A binder for this site on a Verrucomicrobiota histidine kinase faces two kinds of chemistry at once. The site is a greasy patch of helix and loop, built from leucine, methionine, valine and phenylalanine, with charged side chains along its rim. A partner has to cover the grease while getting along with the charges.

The target sequence: MDLTRILDKRILLADDEPGVREAISMLLTVDGHTVTGAANGREALHLFQAEHFDVVITDFAMPEMKGNELAAAIRRLAPTQPIIMITAYPNSLIGADNPVDQVLTKPFRLDDLRQAIAGVLDPYRAQ

The starting design, a 94-residue minibinder: NEETRRRRYRRIRRLFRRILRAALLLMEIDPDDIDEDEIIDEAFREYLRRNNGYPPDDPEALLLFLEDDDGDIDYEEVYELLEEILERYLRRRQ

Folding the sequences together gives this model.
Amino acid sequence: MDLTRILDKRILLADDEPGVREAISMLLTVDGHTVTGAANGREALHLFQAEHFDVVITDFAMPEMKGNELAAAIRRLAPTQPIIMITAYPNSLIGADNPVDQVLTKPFRLDDLRQAIAGVLDPYRAQ
Amino acid sequence: NEETRRRRYRRIRRLFRRILRAALLLMEIDPDDIDEDEIIDEAFREYLRRNNGYPPDDPEALLLFLEDDDGDIDYEEVYELLEEILERYLRRRQ
Repeated sequence: MDLTRILDKRILLADDEPGVREAISMLLTVDGHTVTGAANGREALHLFQAEHFDVVITDFAMPEMKGNELAAAIRRLAPTQPIIMITAYPNSLIGADNPVDQVLTKPFRLDDLRQAIAGVLDPYRAQ
Repeated sequence: NEETRRRRYRRIRRLFRRILRAALLLMEIDPDDIDEDEIIDEAFREYLRRNNGYPPDDPEALLLFLEDDDGDIDYEEVYELLEEILERYLRRRQ
């Protein structure tokens, strides 16, 4: 099967660990994505309101505003925004009130990241 | 010339190391559990072997491939090679 690789998207990446943020940005740039990084949820929300993004990727474990709280804020502003959450502990996410479209479990590979992006941008994902 | 090739080789190794460190972070592998130089050496050999199947195998043509605007090191291929090699490396220690 010839899988379509998603290229050239505008991505907002929220992660409070600079090394991890840089590593994820490097992988995203391989596929030509334009990455805007935020070190915390407040910065991410500010950037989200100032620019258009095709995908938001957020870490869960951020100080003050966790990724699920950021995702909830984004949902109030843009109910259909594709959002991916990265976590080492996917079971800690409450299934009934999960405001994201895809969860990417750490540790992950490049292909896992690509599949998550393709999944949230698939126009038929809700059908 | 040999000095130009050596300078380029050192630049490529720095790139491989940067990519390796990204992979270690994202795969949550402790850098103290691995020999970075050994991993990079293996990855570079495998990169050359995979590219010999499509790129020309003579050194001058390979240098042209690497010096092209589109001939920069393929970050994706290097990252995927490093993932494969790291998995094998960790399995040997089990």

Every structure and binding effect here is a model's estimate, and none has been measured.

At the outset, binder helix 1 lies across the patch, with its Leu26 among target Ala23, Ile24, Leu27 and Phe108. Helix 4 presents glutamates to target Arg5, Arg109 and Arg114. Each variant is built on, and compared with, the best design so far, called the baseline. All changes are to the binder.

## Glu80 and Glu83

Q: Binder Glu80 forms a salt bridge with target Arg114, while Glu83 touches target Arg109 and hydrogen-bonds to the Leu110 backbone. What do p.Glu80Val and p.Glu83Leu do together?

A: Predicted binding is much weaker, and the starting design stays. The model cannot place this variant reliably. Hydrophobic side chains can make neither polar link, which probably explains the loss, though either change could be responsible.

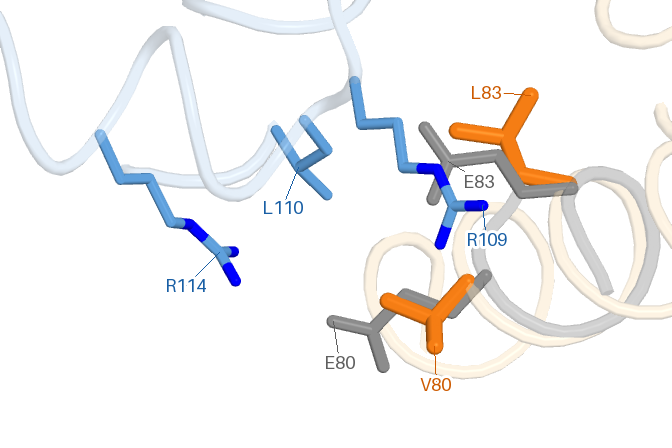
The p.Glu80Val and p.Glu83Leu variant laid onto the earlier pose near target Arg109, Leu110 and Arg114, with old side chains gray, new ones orange and target residues blue. Only one of the repeated predictions is pictured each time, with dashes for its possible hydrogen bonds; the text counts only contacts that most of the models share.

## Glu84

Q: Binder Glu84, on helix 4, has no steady target contact. Does shortening it with p.Glu84Asp matter?

A: Predicted binding is improved, and this becomes the baseline. Asp84 forms a salt bridge with target Arg109, and binder Glu80 gains contact with target Leu110, although binder Ile19 leaves target Met26. The shorter side chain probably holds the same charge in a more useful place.

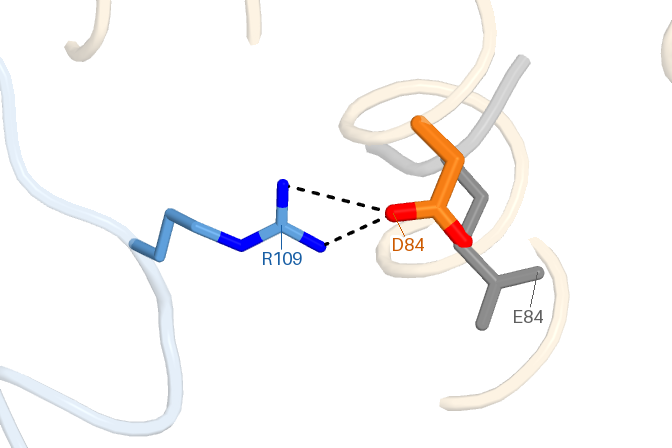
The p.Glu84Asp change beside target Arg109.

## Asn1 and Tyr75

Q: Binder Asn1 makes no lasting target contact, and Tyr75 rests on target Met26. How does p.Asn1Gly with p.Tyr75Pro fare?

A: It underperforms badly in silico and is dropped. Gly1 stays clear of the target, Pro75 meets target Val30, and binder Glu80 loses target Leu110. Proline restricts the backbone and may disturb helix 4 here, but this pair cannot establish that.

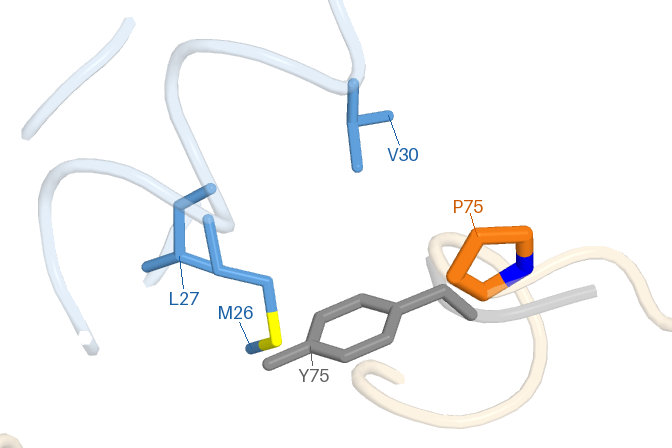
The p.Tyr75Pro change near target Met26, Leu27 and Val30.

## Ile34

Q: Binder Ile34 sits in a loop without steady target contact. What comes of p.Ile34Val?

A: Predicted binding is essentially unchanged, so the baseline stands. Valine also stays off the target, and one methyl group here seems to matter little.

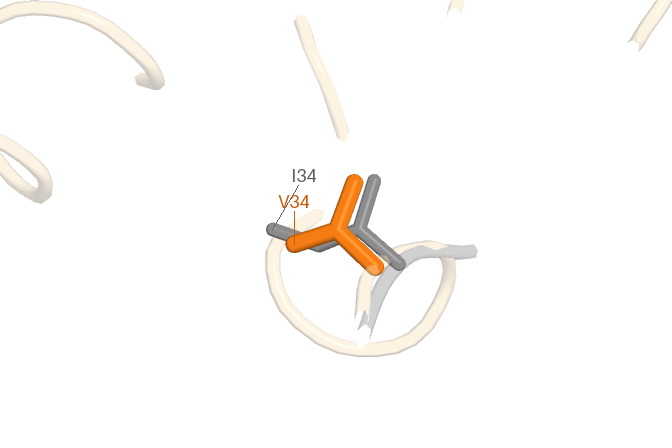
The p.Ile34Val change, with no target residue close enough to draw.

## Arg18 and Glu80

Q: Binder Arg18 has no regular partner on the target, while Glu80 now touches target Leu110 and sits near the like-charged Asp111. What about p.Arg18Trp with p.Glu80Trp?

A: The variant ranks far lower and is discarded. No dependable bound arrangement emerges. Removing a possible repulsion is evidently not enough, and either large ring might crowd the interface.

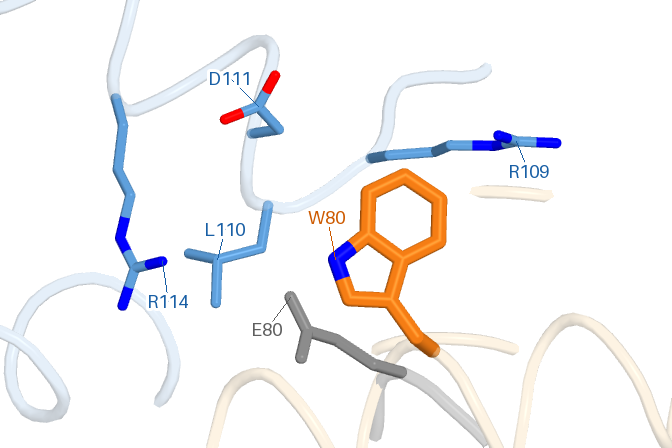
The p.Glu80Trp change near target Arg109, Leu110, Asp111 and Arg114.

## Arg18 and Leu25

Q: Binder Leu25 lies against target Gly19, and Arg18 is still unengaged. What follows from p.Arg18Lys plus p.Leu25Glu?

A: Predicted binding is sharply reduced, and neither change is kept. Lys18 reaches target Met26 and Glu25 stays by Gly19, but binder Glu76 and Glu80 lose target Val30 and Leu110, respectively. Placing a charge on a nonpolar surface is a plausible cost, though the changes are not separated here.

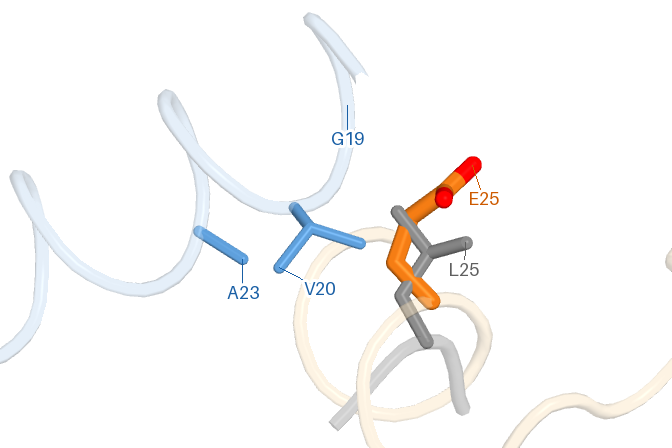
The p.Leu25Glu change beside target Gly19, Val20 and Ala23.

## Leu26 and Glu76

Q: Binder Leu26 nestles among target Ala23, Ile24, Leu27 and Phe108. Binder Glu76 pairs with target Arg5 and Arg114 and touches Val30. How do p.Leu26Phe and p.Glu76Tyr perform?

A: They underperform by a wide margin in silico, leaving the baseline in place. The model finds no convincing complex. Phenylalanine may fit the leucine's pocket poorly, or tyrosine may be too bulky at position 76.

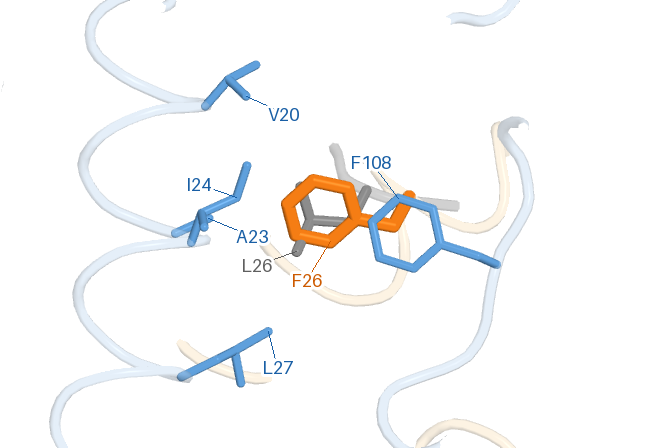
The p.Leu26Phe change among target Val20, Ala23, Ile24, Leu27 and Phe108.

## Leu48

Q: Binder Leu48, on helix 2, makes no steady contact with the target. Does p.Leu48Met register?

A: The variant ranks about the same and is not adopted. Methionine is similarly hydrophobic and likewise sits outside the interface.

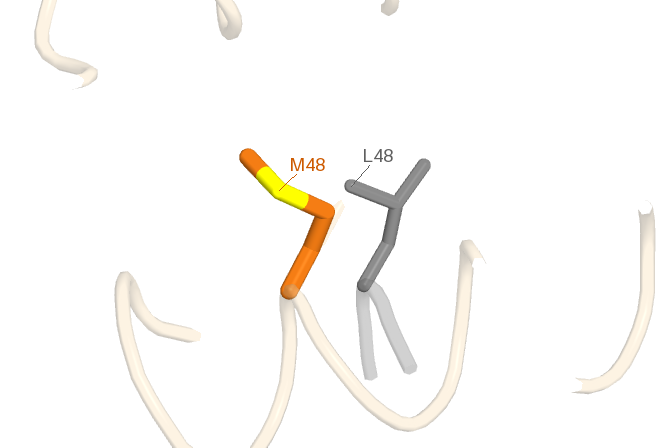
The p.Leu48Met change, with no target residue near enough to show.

## Tyr75 and Glu83

Q: Binder Tyr75 touches target Met26, and Glu83 makes a salt bridge with target Arg109 and a hydrogen bond to the Leu110 backbone. What is the effect of p.Tyr75Trp with p.Glu83Ala?

A: Predicted binding is weaker, so the baseline holds. Trp75 spreads over target Met26, Leu27 and Val30, while Ala83 still touches Arg109 but loses its polar links. Binder Glu80 picks up a bridge to Arg109, yet both it and binder Tyr79 leave target Leu110. The wider hydrophobic contact may not repay the loosened hold around Leu110.

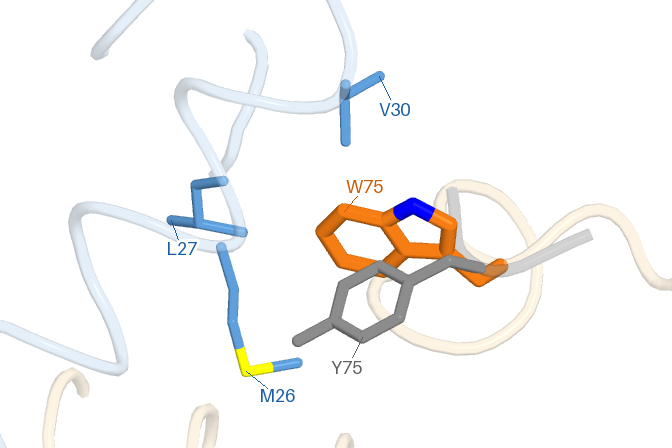
The p.Tyr75Trp change beside target Met26, Leu27 and Val30.

## Tyr75 and Glu76

Q: Binder Tyr75 leans on target Met26, and Glu76 bridges to target Arg5 and Arg114 while touching Val30. What happens with p.Tyr75Pro and p.Glu76Gly?

A: This variant outperforms the baseline in silico and replaces it. Pro75 only grazes target Val30, and Gly76 brushes Val30, Leu110 and Arg114. Meanwhile, binder Ile19 and Ala22 gain contact with target Met26.

Trimming helix 4 may let helix 1 settle closer, even at the price of salt bridges. The same proline accompanied a large predicted loss when paired with p.Asn1Gly, so its effect seems to depend on context.

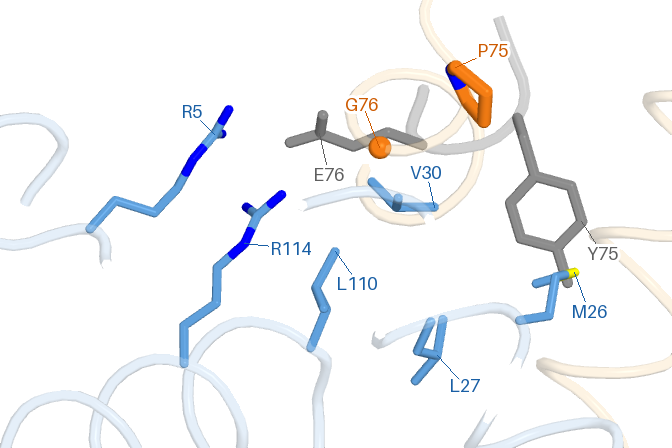
The p.Tyr75Pro and p.Glu76Gly changes near target Arg5, Met26, Val30, Leu110 and Arg114.

## Leu25

Q: Binder Leu25 now covers target Gly19 and Val20. What does p.Leu25Glu do alone?

A: Predicted binding is reduced, and leucine stays. Glu25 keeps those contacts, adds target Ala23 and hydrogen-bonds to the Val20 backbone, but it sits near target Glu17. Charge repulsion and the cost of shedding water probably outweigh the new bond. Binder Glu87 also loses close contact with target Arg109.

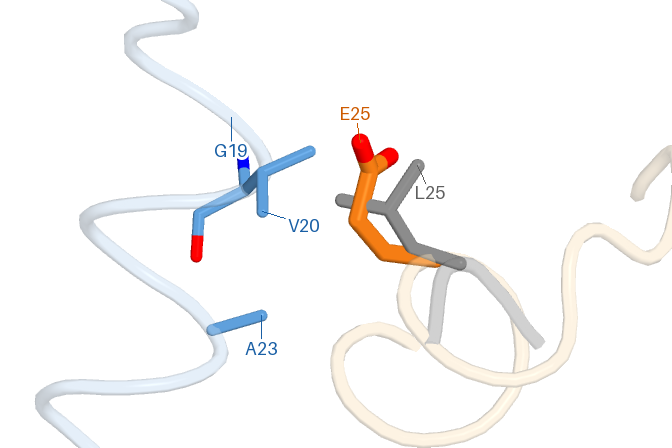
The p.Leu25Glu change against target Gly19, Val20 and Ala23.

## Leu26 and Tyr79

Q: Binder Leu26 occupies the pocket by target Phe108, and Tyr79 lies on target Met26, Leu27 and Leu110. Where does p.Leu26His with p.Tyr79Phe land?

A: It ranks far lower and is set aside, with its position on the target left uncertain. A polar histidine in a greasy pocket is the likelier culprit, since phenylalanine differs from tyrosine by only a hydroxyl, but neither is tested alone.

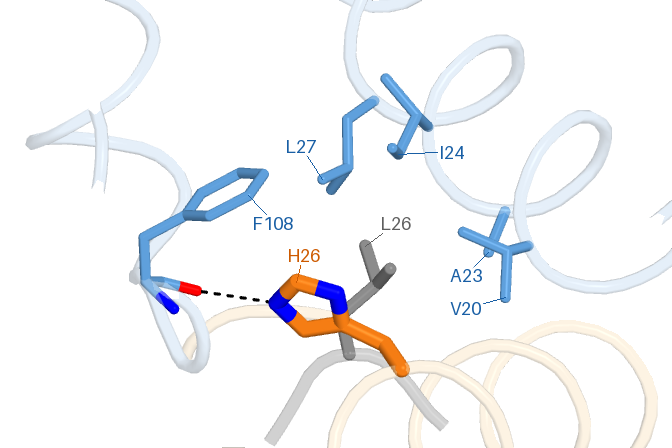
The p.Leu26His change among target Val20, Ala23, Ile24, Leu27 and Phe108.

## Asp69 and Tyr79

Q: Binder Asp69 is a loop residue without steady target contact, while Tyr79 spans target Met26, Leu27 and Leu110. What results from p.Asp69His and p.Tyr79Ala?

A: Predicted binding is stronger, and both changes enter the baseline. His69 stays off the target, and Ala79 just skims target Val30 and Leu110. On helix 1, binder Ile19 gains target Val30, Ala22 gains target Leu27, and Leu25 shifts from target Gly19 to Ala23. Removing the ring may again make room for helix 1, although a contribution from His69 cannot be excluded.

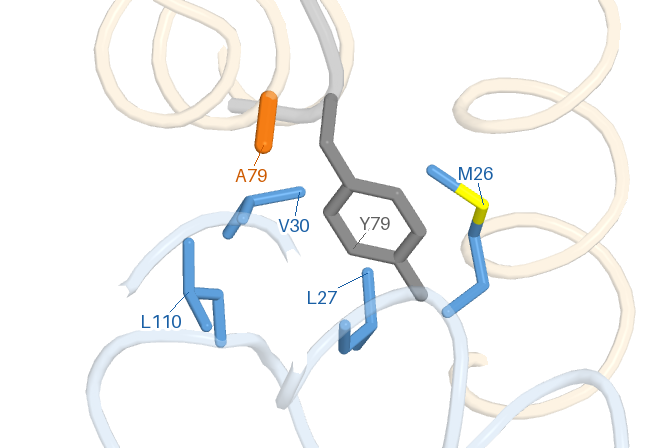
The p.Tyr79Ala change near target Met26, Leu27, Val30 and Leu110.

## Leu25 again

Q: With binder Leu25 resting on target Val20 and Ala23, how does its isomer do in p.Leu25Ile?

A: The variant underperforms in silico and is not kept. Ile25 touches the same residues, so the contacts do not explain the drop. Branching nearer the backbone may suit this helix position less well.

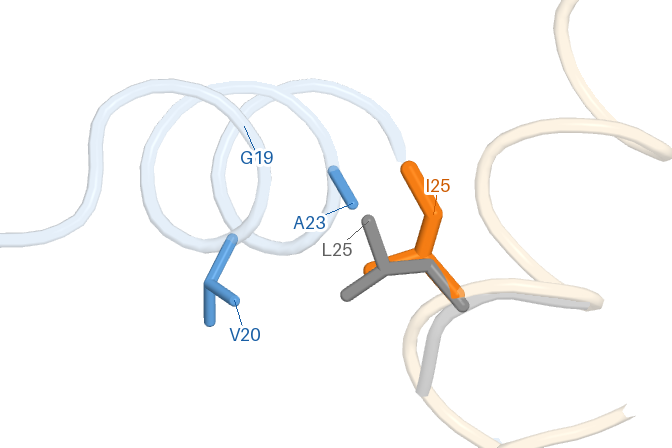
The p.Leu25Ile change beside target Gly19, Val20 and Ala23.

## Glu80

Q: In this baseline, binder Glu80 lies against target Arg114 and forms a salt bridge with it. What does p.Glu80Met bring?

A: It ranks lower, so glutamate remains. Met80 hardly reaches Arg114, and binder Asp84 loses its bridge to target Arg109. A new hydrogen bond from the binder's Gly76 backbone to Arg114 apparently cannot compensate. This single change suggests that the acid matters, in keeping with the earlier valine and tryptophan variants.

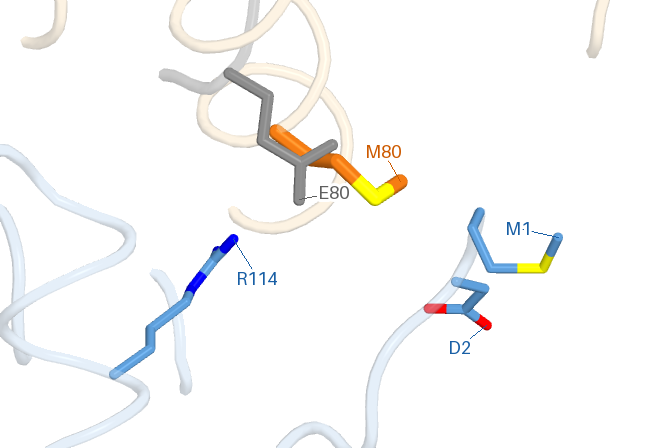
The p.Glu80Met change near target Met1, Asp2 and Arg114.

## Arg18 and Pro75

Q: Binder Arg18 now touches target Met26, and Pro75 sits on target Val30. What is the verdict on p.Arg18Ile with p.Pro75Ala?

A: Predicted binding falls steeply, and the baseline is retained. Both new residues keep their predecessors' partners, but binder Ile19, Ala22 and Leu25 lose target Val30, Leu27 and Ala23, respectively. Helix 1 seems to slip back toward its earlier position, and either change could be the cause.

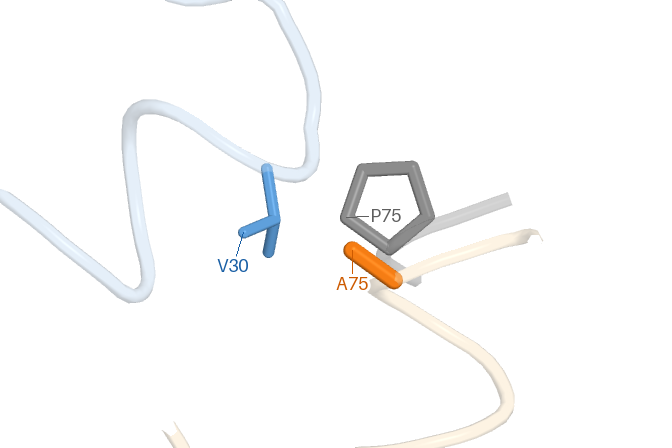
The p.Pro75Ala change next to target Val30.

## Ala22

Q: Binder Ala22 sits against target Ala23, Met26 and Leu27. What does a larger side chain do in p.Ala22His?

A: Predicted binding is far weaker, and alanine stays. His22 reaches target Glu22 but gives up Leu27. Binder Ile19 loses target Val30, Leu25 slides from target Ala23 to Gly19, and binder Asp74 loses its salt bridge with target Arg5. The ring probably wedges the helices apart where a methyl group fits snugly.

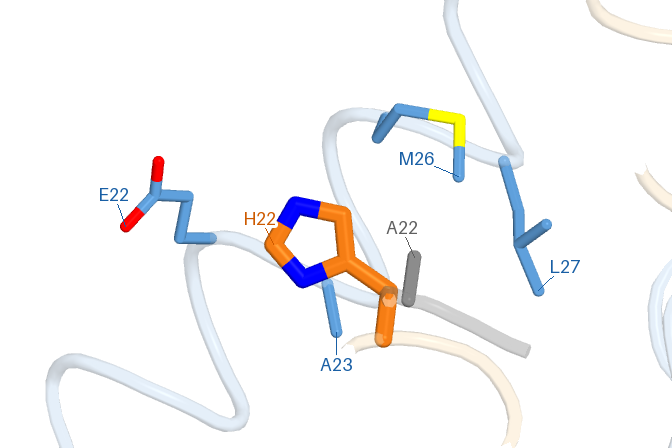
The p.Ala22His change beside target Glu22, Ala23, Met26 and Leu27.

## Met27 and Pro75

Q: Binder Met27 touches target Arg109, and Pro75 meets target Val30. How does p.Met27Gly with p.Pro75Gln compare?

A: Predicted binding is about level, and the changes are not carried forward. Gly27 lightly contacts target Pro107 and Phe108, while Gln75 keeps Val30 and binder Ala79 settles against it too. Unless the effects cancel, neither methionine nor proline is essential.

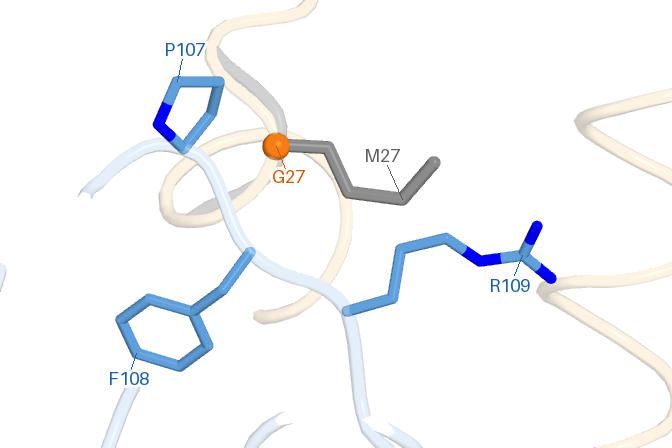
The p.Met27Gly change near target Pro107, Phe108 and Arg109.

## Leu15 and Leu26

Q: Binder Leu15 grazes target Met26, while Leu26 fills its pocket and shares a backbone hydrogen bond with target Phe108. What do p.Leu15Phe and p.Leu26Asp produce?

A: The pair ranks far lower and is rejected. The model settles on no trustworthy complex. Burying aspartate among hydrophobic side chains is probably costly, though Phe15 may contribute.

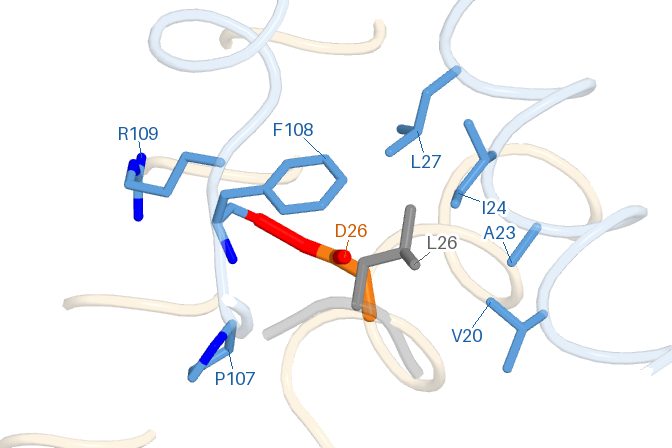
The p.Leu26Asp change among target Ala23, Ile24, Leu27 and Phe108.

## What this target wants

The best design overall carries p.Asp69His, p.Tyr75Pro, p.Glu76Gly, p.Tyr79Ala and p.Glu84Asp. It far outperforms the starting design in silico, and its interface is predicted with confidence.

Its sequence: NEETRRRRYRRIRRLFRRILRAALLLMEIDPDDIDEDEIIDEAFREYLRRNNGYPPDDPEALLLFLEDHDGDIDPGEVAELLEDILERYLRRRQ

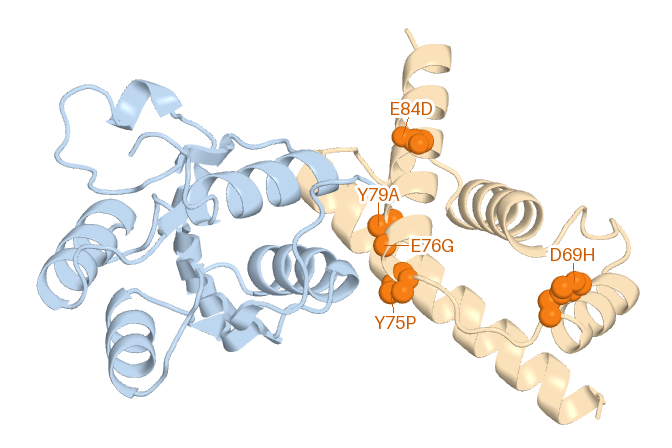
The final complex, with the target pale blue, the binder pale orange and side chains that differ from the start as orange spheres.

The predictions favor a binder whose helix 1 lies close against the hydrophobic patch. Binder Leu26 fills the pocket formed by target Ala23, Ile24, Leu27 and Phe108. Every variant replacing it ranks far lower, though each also carries another change. Beside it, the model prefers a small alanine at binder position 22 and leucine at 25, with binder Arg18 and Ile19 covering target Met26.

On helix 4, the predictions favor little bulk around binder positions 75, 76 and 79, a lesson drawn from paired changes. Further along they favor acids: binder Glu80 for target Arg114, Asp84 for target Arg109, and Glu83 for both Arg109 and the Leu110 backbone.

They disfavor rings or charges at binder position 26, bulk at 22, glutamate or isoleucine at 25, and hydrophobic replacements for the acids at 80 and 83. Extra contacts at one residue are a poor guide, because the higher-ranking designs appear to depend on how well both helices sit together on the target.